# Tuning a minibinder against a DUF5067 protein

Target, a DUF5067 domain-containing protein from the Terrabacteria group (possibly one domain of it): NAPAAALAEASFEDNVLTTKDVTIKITDVKTIPVGEKGNEHGKEPVIAFWYDTTNVSGKETDPMTAWIFLFAAYQDNDPNAENKLGVGSLPDAAFLDSQTSKIKKGGTVTNAVAYELSDTTTPVKLVASTILQDEIGSMTFELK

Starting minibinder, 64 residues: SKYTNKEVFEIAENLTDEIKKILVKTYKELRKAGYSNKESLEIVEDEKDEFSKSLLKLVIKLLN

This is the structural model for those sequences.
Amino acid sequence: NAPAAALAEASFEDNVLTTKDVTIKITDVKTIPVGEKGNEHGKEPVIAFWYDTTNVSGKETDPMTAWIFLFAAYQDNDPNAENKLGVGSLPDAAFLDSQTSKIKKGGTVTNAVAYELSDTTTPVKLVASTILQDEIGSMTFELK
Amino acid sequence: SKYTNKEVFEIAENLTDEIKKILVKTYKELRKAGYSNKESLEIVEDEKDEFSKSLLKLVIKLLN
């Protein structure tokens, strides 16, 4: 069964997502208050993820599209509705160019991404899913 | 640029959410039409790759 085989070939554990096409390693996670470096113009505090994307298969890929096709972030703070977090601004200006860089087969490019927090106490759940939206795995990040 | 980085990423994520729905629907339709799991996934993966290329081009245009 293709969906089951796809799940068997992918994993998300210990901050590393592995698929047949890419490996994404989360290298740092920080909350950034409103007005601080990386969130200078934001209206809400954010959680920011730094990550390395490695092109395994050689299919055309870049850090931004790889992340957004694979990940979504949530805070479970509403008993009646799923609370999917919206994206924030690029939290690290060092990656202005690299966020859209095409990654060579076997190459690795660093990026960062931010999500706007809906509160500052509920842990953030980061979920990785296949293109058919079957969950590969999830990790929970406590807010500090 | 006329768009902030945040606005561009919001547009990209919203489009990606819709693309994901389309890919799941396409997979189900192919299976109903008699394509195997492997054939259906290959087609959907090719569609995703084309969407990714188009999305990247749009993002680069909006950021510039």

The binder's two helices lay across target Met64, Thr65, Ile68 and Phe69, all helical residues. Helix 1 also reached the target loop from Lys84 to Leu90, helix 2 reached target Lys59, Glu60 and Thr100, and both met target loop residues between Ile131 and Gln133. All structures and binding effects here were computed, and none was tested at the bench. Each design was built on the current lead, initially the starting sequence, and compared with it. Mutations always refer to the binder.

## The outer ends of the helices

In silico, Lys6Arg+Phe9Tyr left affinity about unchanged, and the pair was not kept. On helix 1, Arg6 preserved the lysine's salt bridge to target Glu116 and added a backbone hydrogen bond with target Ser89. Phe9 had rested against target Val87, while Tyr9 also reached target Met64 and Leu90 and used its hydroxyl to bond with target Gln99. The richer contacts brought no net benefit.

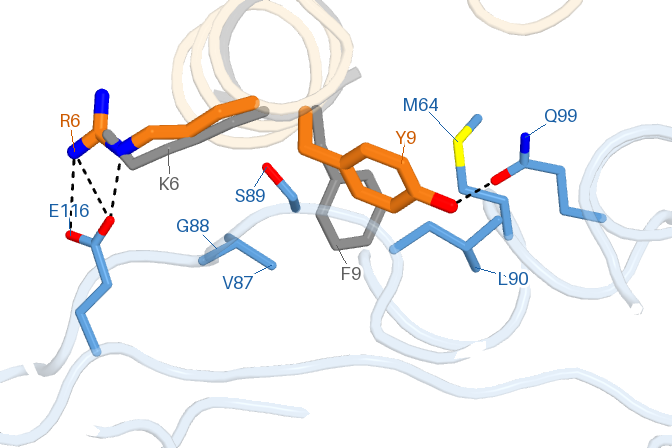
Lys6Arg and Phe9Tyr near target Val87, Ser89, Gln99 and Glu116, with old side chains gray, new ones orange and target residues blue. These views use one predicted model apiece and draw its polar contacts as dashes; the discussion ignores those that don't recur across predictions.

With Ile60Tyr in place, the binder was predicted to bind more loosely. Ile60, late in helix 2, had sat against target Thr100, which the tyrosine only grazed. A compact, branched side chain probably fitted this spot better than a long, flat ring.

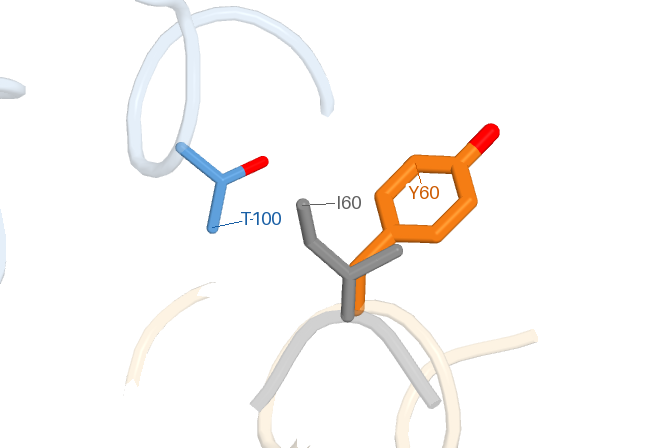
Ile60Tyr beside target Thr100.

The modeled grip of the Leu63Arg variant loosened. Leu63, at the tip of helix 2, had only brushed target Gln99 and Thr100. Arginine formed hydrogen bonds to target Thr100 and the backbone of target Leu96, while binder Asn5 lost its packing against target Leu90. Exposed hydrogen bonds compete with water, so the new ones may have been worth little.

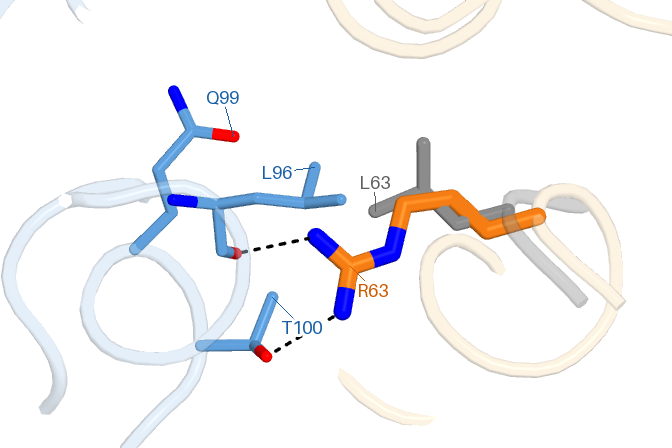
Leu63Arg near target Leu96, Gln99 and Thr100.

## The middle of the interface

When Lys20Ala+Leu56Arg was applied, predicted binding weakened sharply. Lys20, on helix 1, had hydrogen-bonded to the backbone of target Ile68 and lain against target Phe69 and Gln133. Alanine touched target Thr65 and Phe69 but could not make that bond. On helix 2, Leu56 had packed against target Asp62 and Thr100, whereas arginine engaged target Asp134 and the backbone of target Leu132. The whole binder shifted, and either mutation could have been responsible.

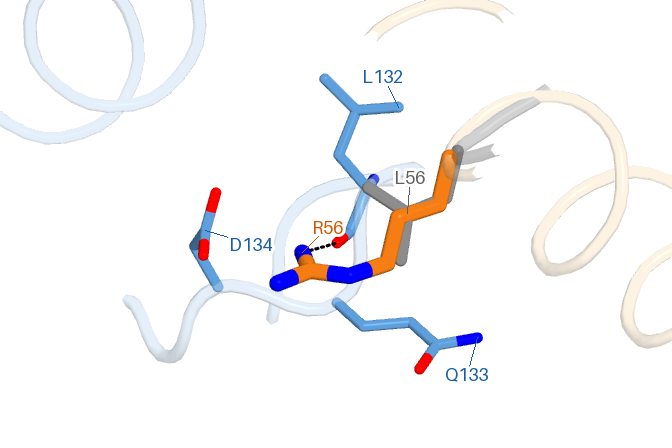
Leu56Arg near target Leu132, Gln133 and Asp134, with the old binder superimposed on the new pose.

Making Asp17Glu was expected to improve recognition of the target, and this design became the current lead. Both acids formed a salt bridge from helix 1 to target Lys84, so the contacts did not explain the gain. Glutamate is longer and more at home in a helix than aspartate, and either property may have helped.

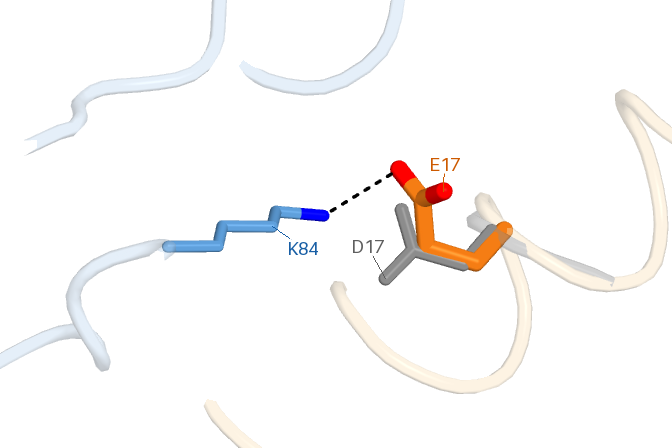
Asp17Glu facing target Lys84.

Computed affinity after Lys48Val+Leu55Ser stood far below that of the current lead. Both positions lie on helix 2. Val48 still touched target Phe69 and Ile131, as the lysine had, but Ser55 gave up leucine's hold on target Thr65. Binder Ile19 also slipped off target Phe69. Lost nonpolar packing was a plausible cause, as was the poorer helix-forming tendency of both new residues.

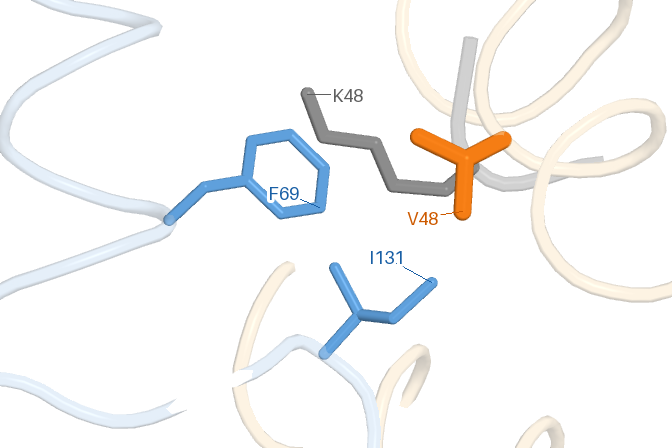
Lys48Val against target Phe69 and Ile131.

## Around target Val87, Phe69 and Leu132

In silico, Phe9Tyr+Asn37Lys raised affinity, and both mutations joined Glu17 in the current lead. Phe9 had by now been touching target Val87, Leu90 and Gln99. Tyrosine added target Met64 and Ser89, plus the hydrogen bond to Gln99. Early in helix 2, Asn37 had touched target Ala2, while lysine found no lasting partner. Tyrosine offered the more visible explanation, but it had brought no gain alongside Arg6, and neither mutation was tried alone.

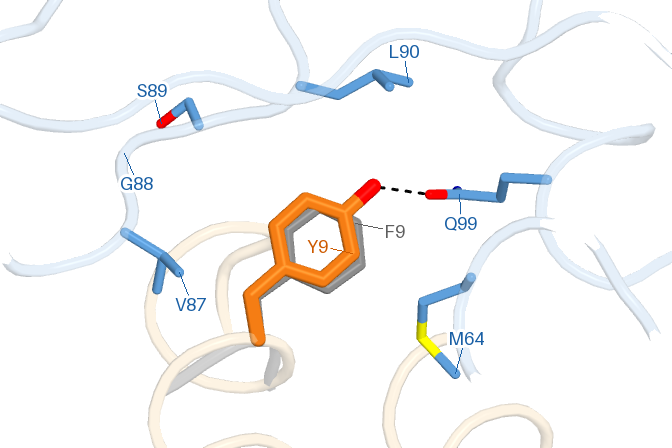
Phe9Tyr among target Met64, Val87, Ser89, Leu90 and Gln99.

With Ser52Ala adopted, the binder was predicted to bind much as before, so the mutation was set aside. Ser52, midway along helix 2, had hardly reached target Thr65 and Phe69. Alanine settled against Phe69, a chemically sensible match that was apparently too small to matter.

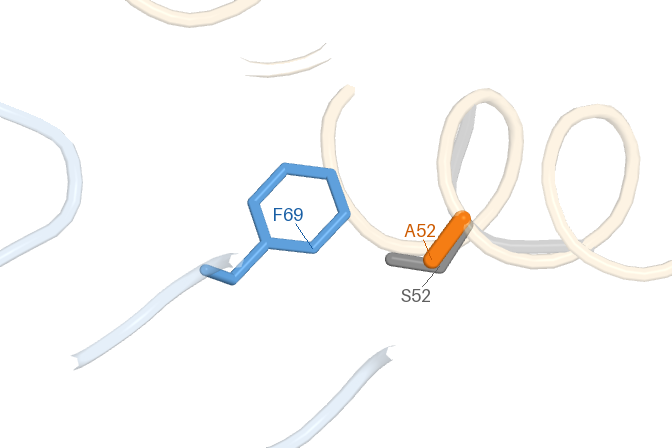
Ser52Ala next to target Phe69.

The modeled grip of the Leu41Met variant neither tightened nor loosened. Leu41, on helix 2, had leaned on target Leu132, and the more flexible methionine reached target Ile131 as well. Elsewhere, binder Tyr9 lost its packing against target Gln99. Either nonpolar side chain seemed acceptable, and leucine stayed.

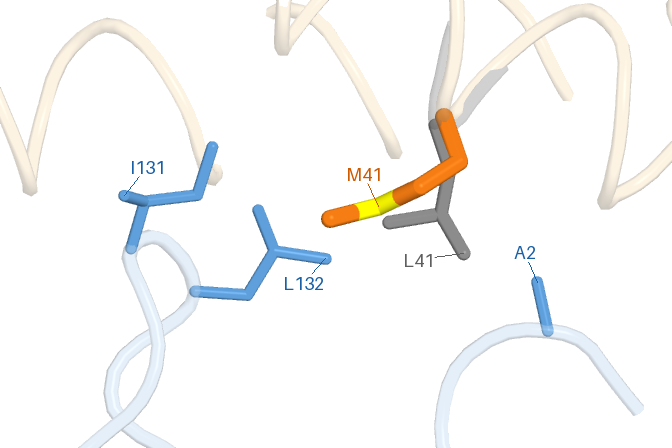
Leu41Met beside target Ile131 and Leu132.

When Lys6Leu+Ser52Phe was applied, predicted binding held steady, and the current lead stood. Leu6 kept contact with target Gly88 but lost target Ser89 and the salt bridge to target Glu116. Phe52 spread across target Thr61, Thr65, Ala66 and Phe69, far beyond serine's reach. A loss and a gain may have canceled, or neither may have mattered much.

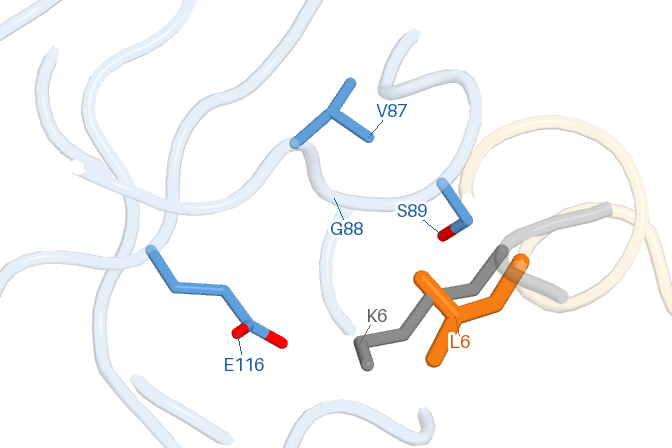
Lys6Leu near target Gly88, Ser89 and Glu116.

Making Glu10Gln+Glu13Arg was expected to leave recognition unaltered, and neither mutation was retained. On helix 1, Gln10 packed against target Val87, which Glu10 had only skimmed. Arg13 gave up glutamate's contact with Val87 and hydrogen-bonded to the backbone of target Leu85. It also brought positive charge close to target Lys84, a repulsion that may have offset the new bond.

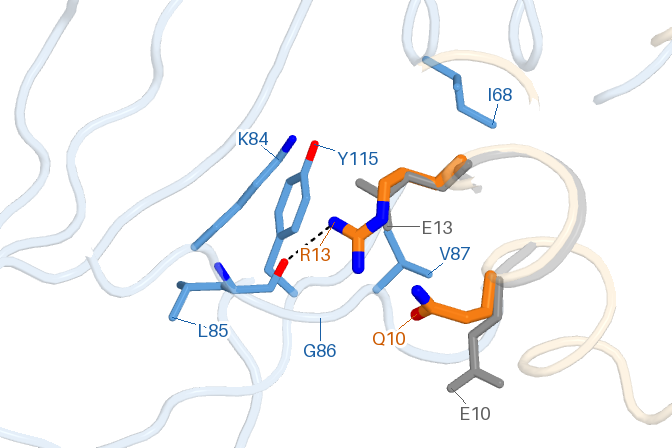
Glu10Gln and Glu13Arg near target Lys84, Leu85 and Val87.

Computed affinity after Glu10Lys+Leu55Tyr fell below that of the current lead. Unlike glutamate, Lys10 bonded to the backbone of target Val87 and formed a salt bridge with target Glu116. Tyr55 kept leucine's contact with target Thr65 and added target Phe69. However, binder Lys6 lost its packing against target Glu116, and binder Lys53 left target Glu60. The bulkier ring may have disturbed the seating of helix 2, though its effect was not isolated.

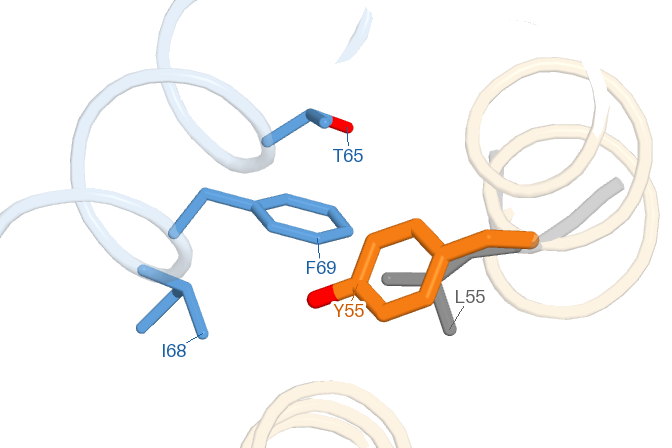
Leu55Tyr near target Thr65, Ile68 and Phe69.

## Beside target Ile131 and Leu132

In silico, Val24Ile+Leu41Arg made no clear difference to affinity and was not carried forward. On helix 1, the slightly larger Ile24 extended valine's contact with target Leu132 to target Gln133. Arg41 abandoned Leu132 for target Ala6 and a salt bridge with target Asp134. This edge of the interface appeared to tolerate charge as well as nonpolar packing.

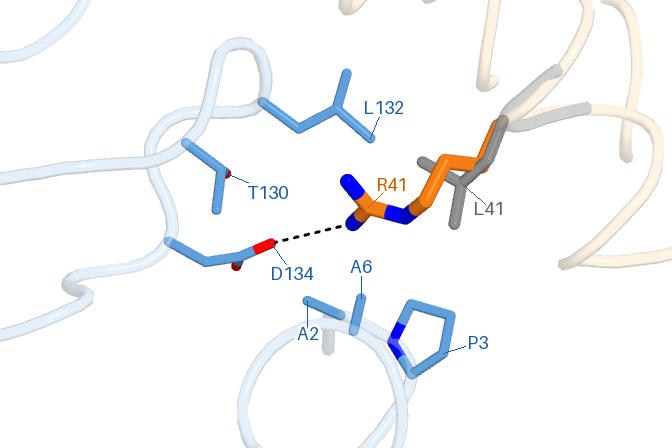
Leu41Arg near target Ala6, Leu132 and Asp134.

With Val44Phe in place, the binder was predicted to bind far more loosely. Val44, on helix 2, had nestled against target Ile131, and phenylalanine touched both Ile131 and Leu132. Binder Glu45 came near the like-charged target Asp21, and distant binder Tyr9 lost packing against target Leu90 and Gln99. Similar Tyr9 changes had occurred without penalty in the preceding design, so the likelier cause was a ring too large for the space at position 44.

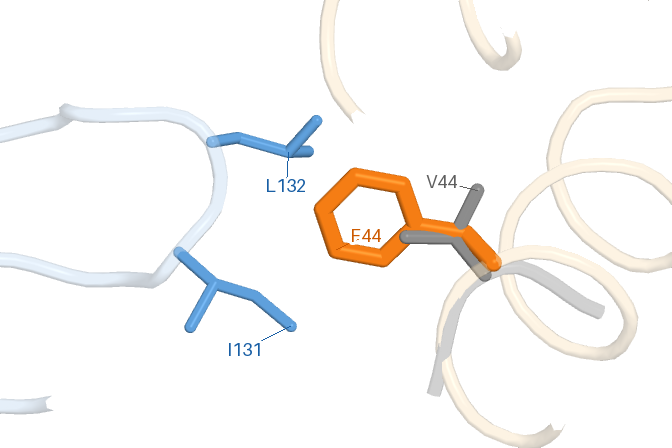
Val44Phe against target Ile131 and Leu132.

## Helix 1 and its neighbors on helix 2

The modeled grip of the Tyr9Gly+Leu23Phe variant stayed about the same, and the current lead was kept. Glycine erased tyrosine's broad packing and its hydrogen bond to target Gln99. Phe23, like the leucine before it, made only glancing contact around target Ile131 and Leu132. The contacts did not explain why so large a deletion was tolerated, and the result cautioned against treating Tyr9 as essential.

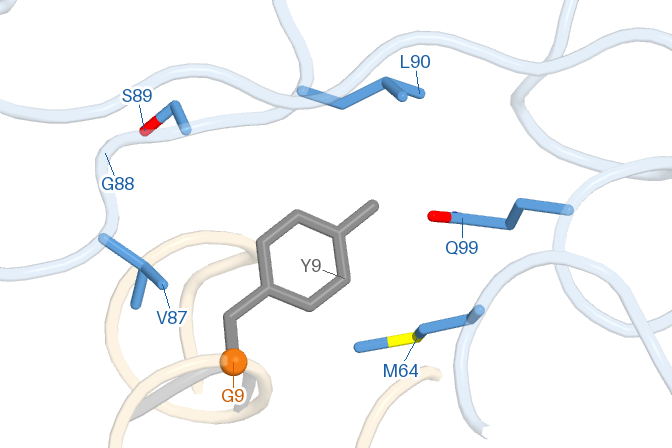
Tyr9Gly near target Met64, Val87, Leu90 and Gln99.

When Glu17Lys+Leu41Arg was applied, predicted binding persisted at about the same level, and the pair was dropped. Lys17 lost the salt bridge to target Lys84 and found no replacement. Arg41 only brushed target Leu132, this time without bridging to target Asp134. The Lys84 bridge therefore looked dispensable. Glutamate's earlier advantage may have come from length or helix preference, both of which lysine shares.

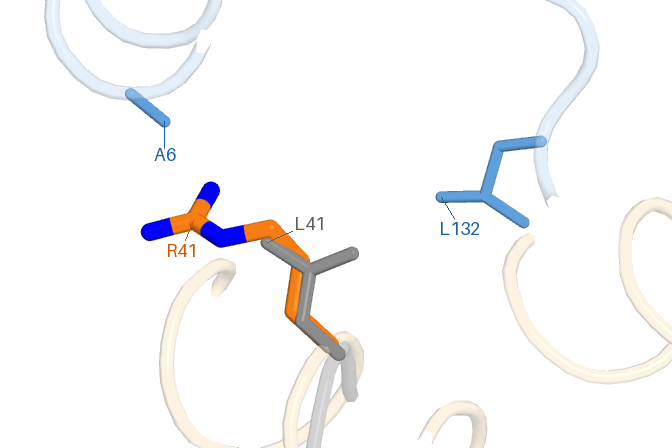
Leu41Arg near target Ala6 and Leu132.

Making Ala12Met+Leu55Phe was expected to impair recognition. Met12, on helix 1, scarcely touched target Ile68, just like the alanine it replaced. Phe55 traded leucine's contact with target Thr65 for target Phe69. Every design that replaced Leu55 had fared worse, which suggested that its size and shape suited the site, although each had carried a second mutation.

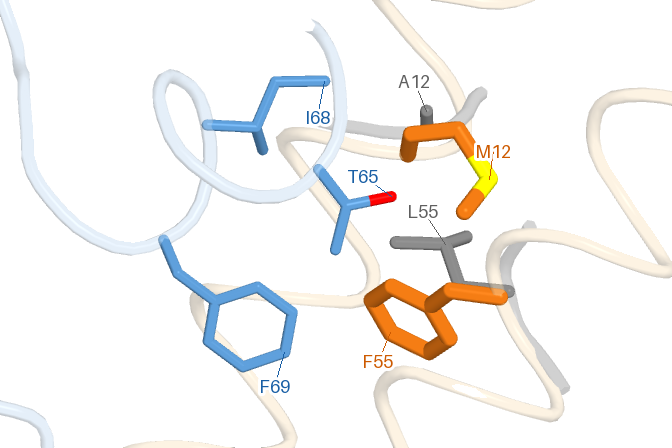
Ala12Met and Leu55Phe near target Thr65, Ile68 and Phe69.

## What this surface asks of a binder

The best design was Phe9Tyr+Asp17Glu+Asn37Lys. It had a confidently modeled interface and was predicted to bind far better than the starting minibinder.

Final sequence: SKYTNKEVYEIAENLTEEIKKILVKTYKELRKAGYSKKESLEIVEDEKDEFSKSLLKLVIKLLN

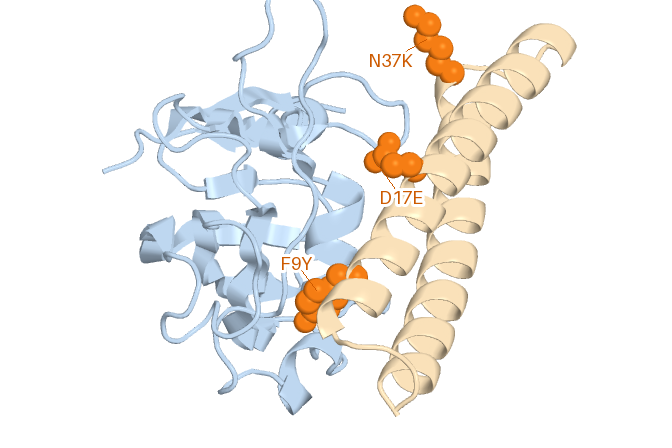
The final complex, with the target pale blue, the binder pale orange and the mutated side chains shown as orange spheres.

The predictions favored modestly sized aliphatic side chains along binder helix 2: Val44 against target Ile131, Leu55 against target Thr65 and Ile60 against target Thr100. Binder Lys20 and Lys48, which flanked target Phe69, also looked worth preserving, as did binder Leu56. The evidence for these three and for Leu55 came only from paired mutations.

On helix 1, the models preferred glutamate to aspartate at position 17, without clearly requiring its charge. Tyrosine at 9 covered the target patch around Met64, Val87 and Gln99, but its benefit could not be separated from that of binder Lys37. Binder positions 6, 41 and 52 accepted varied side chains without a net gain.

The predictions argued against aromatic rings at binder positions 44 and 60, and probably 55, and against arginine at 63. New contacts often came with unchanged or weaker predicted binding, so the models favored preserving the fit of the existing nonpolar face over adding bulk or polar bonds.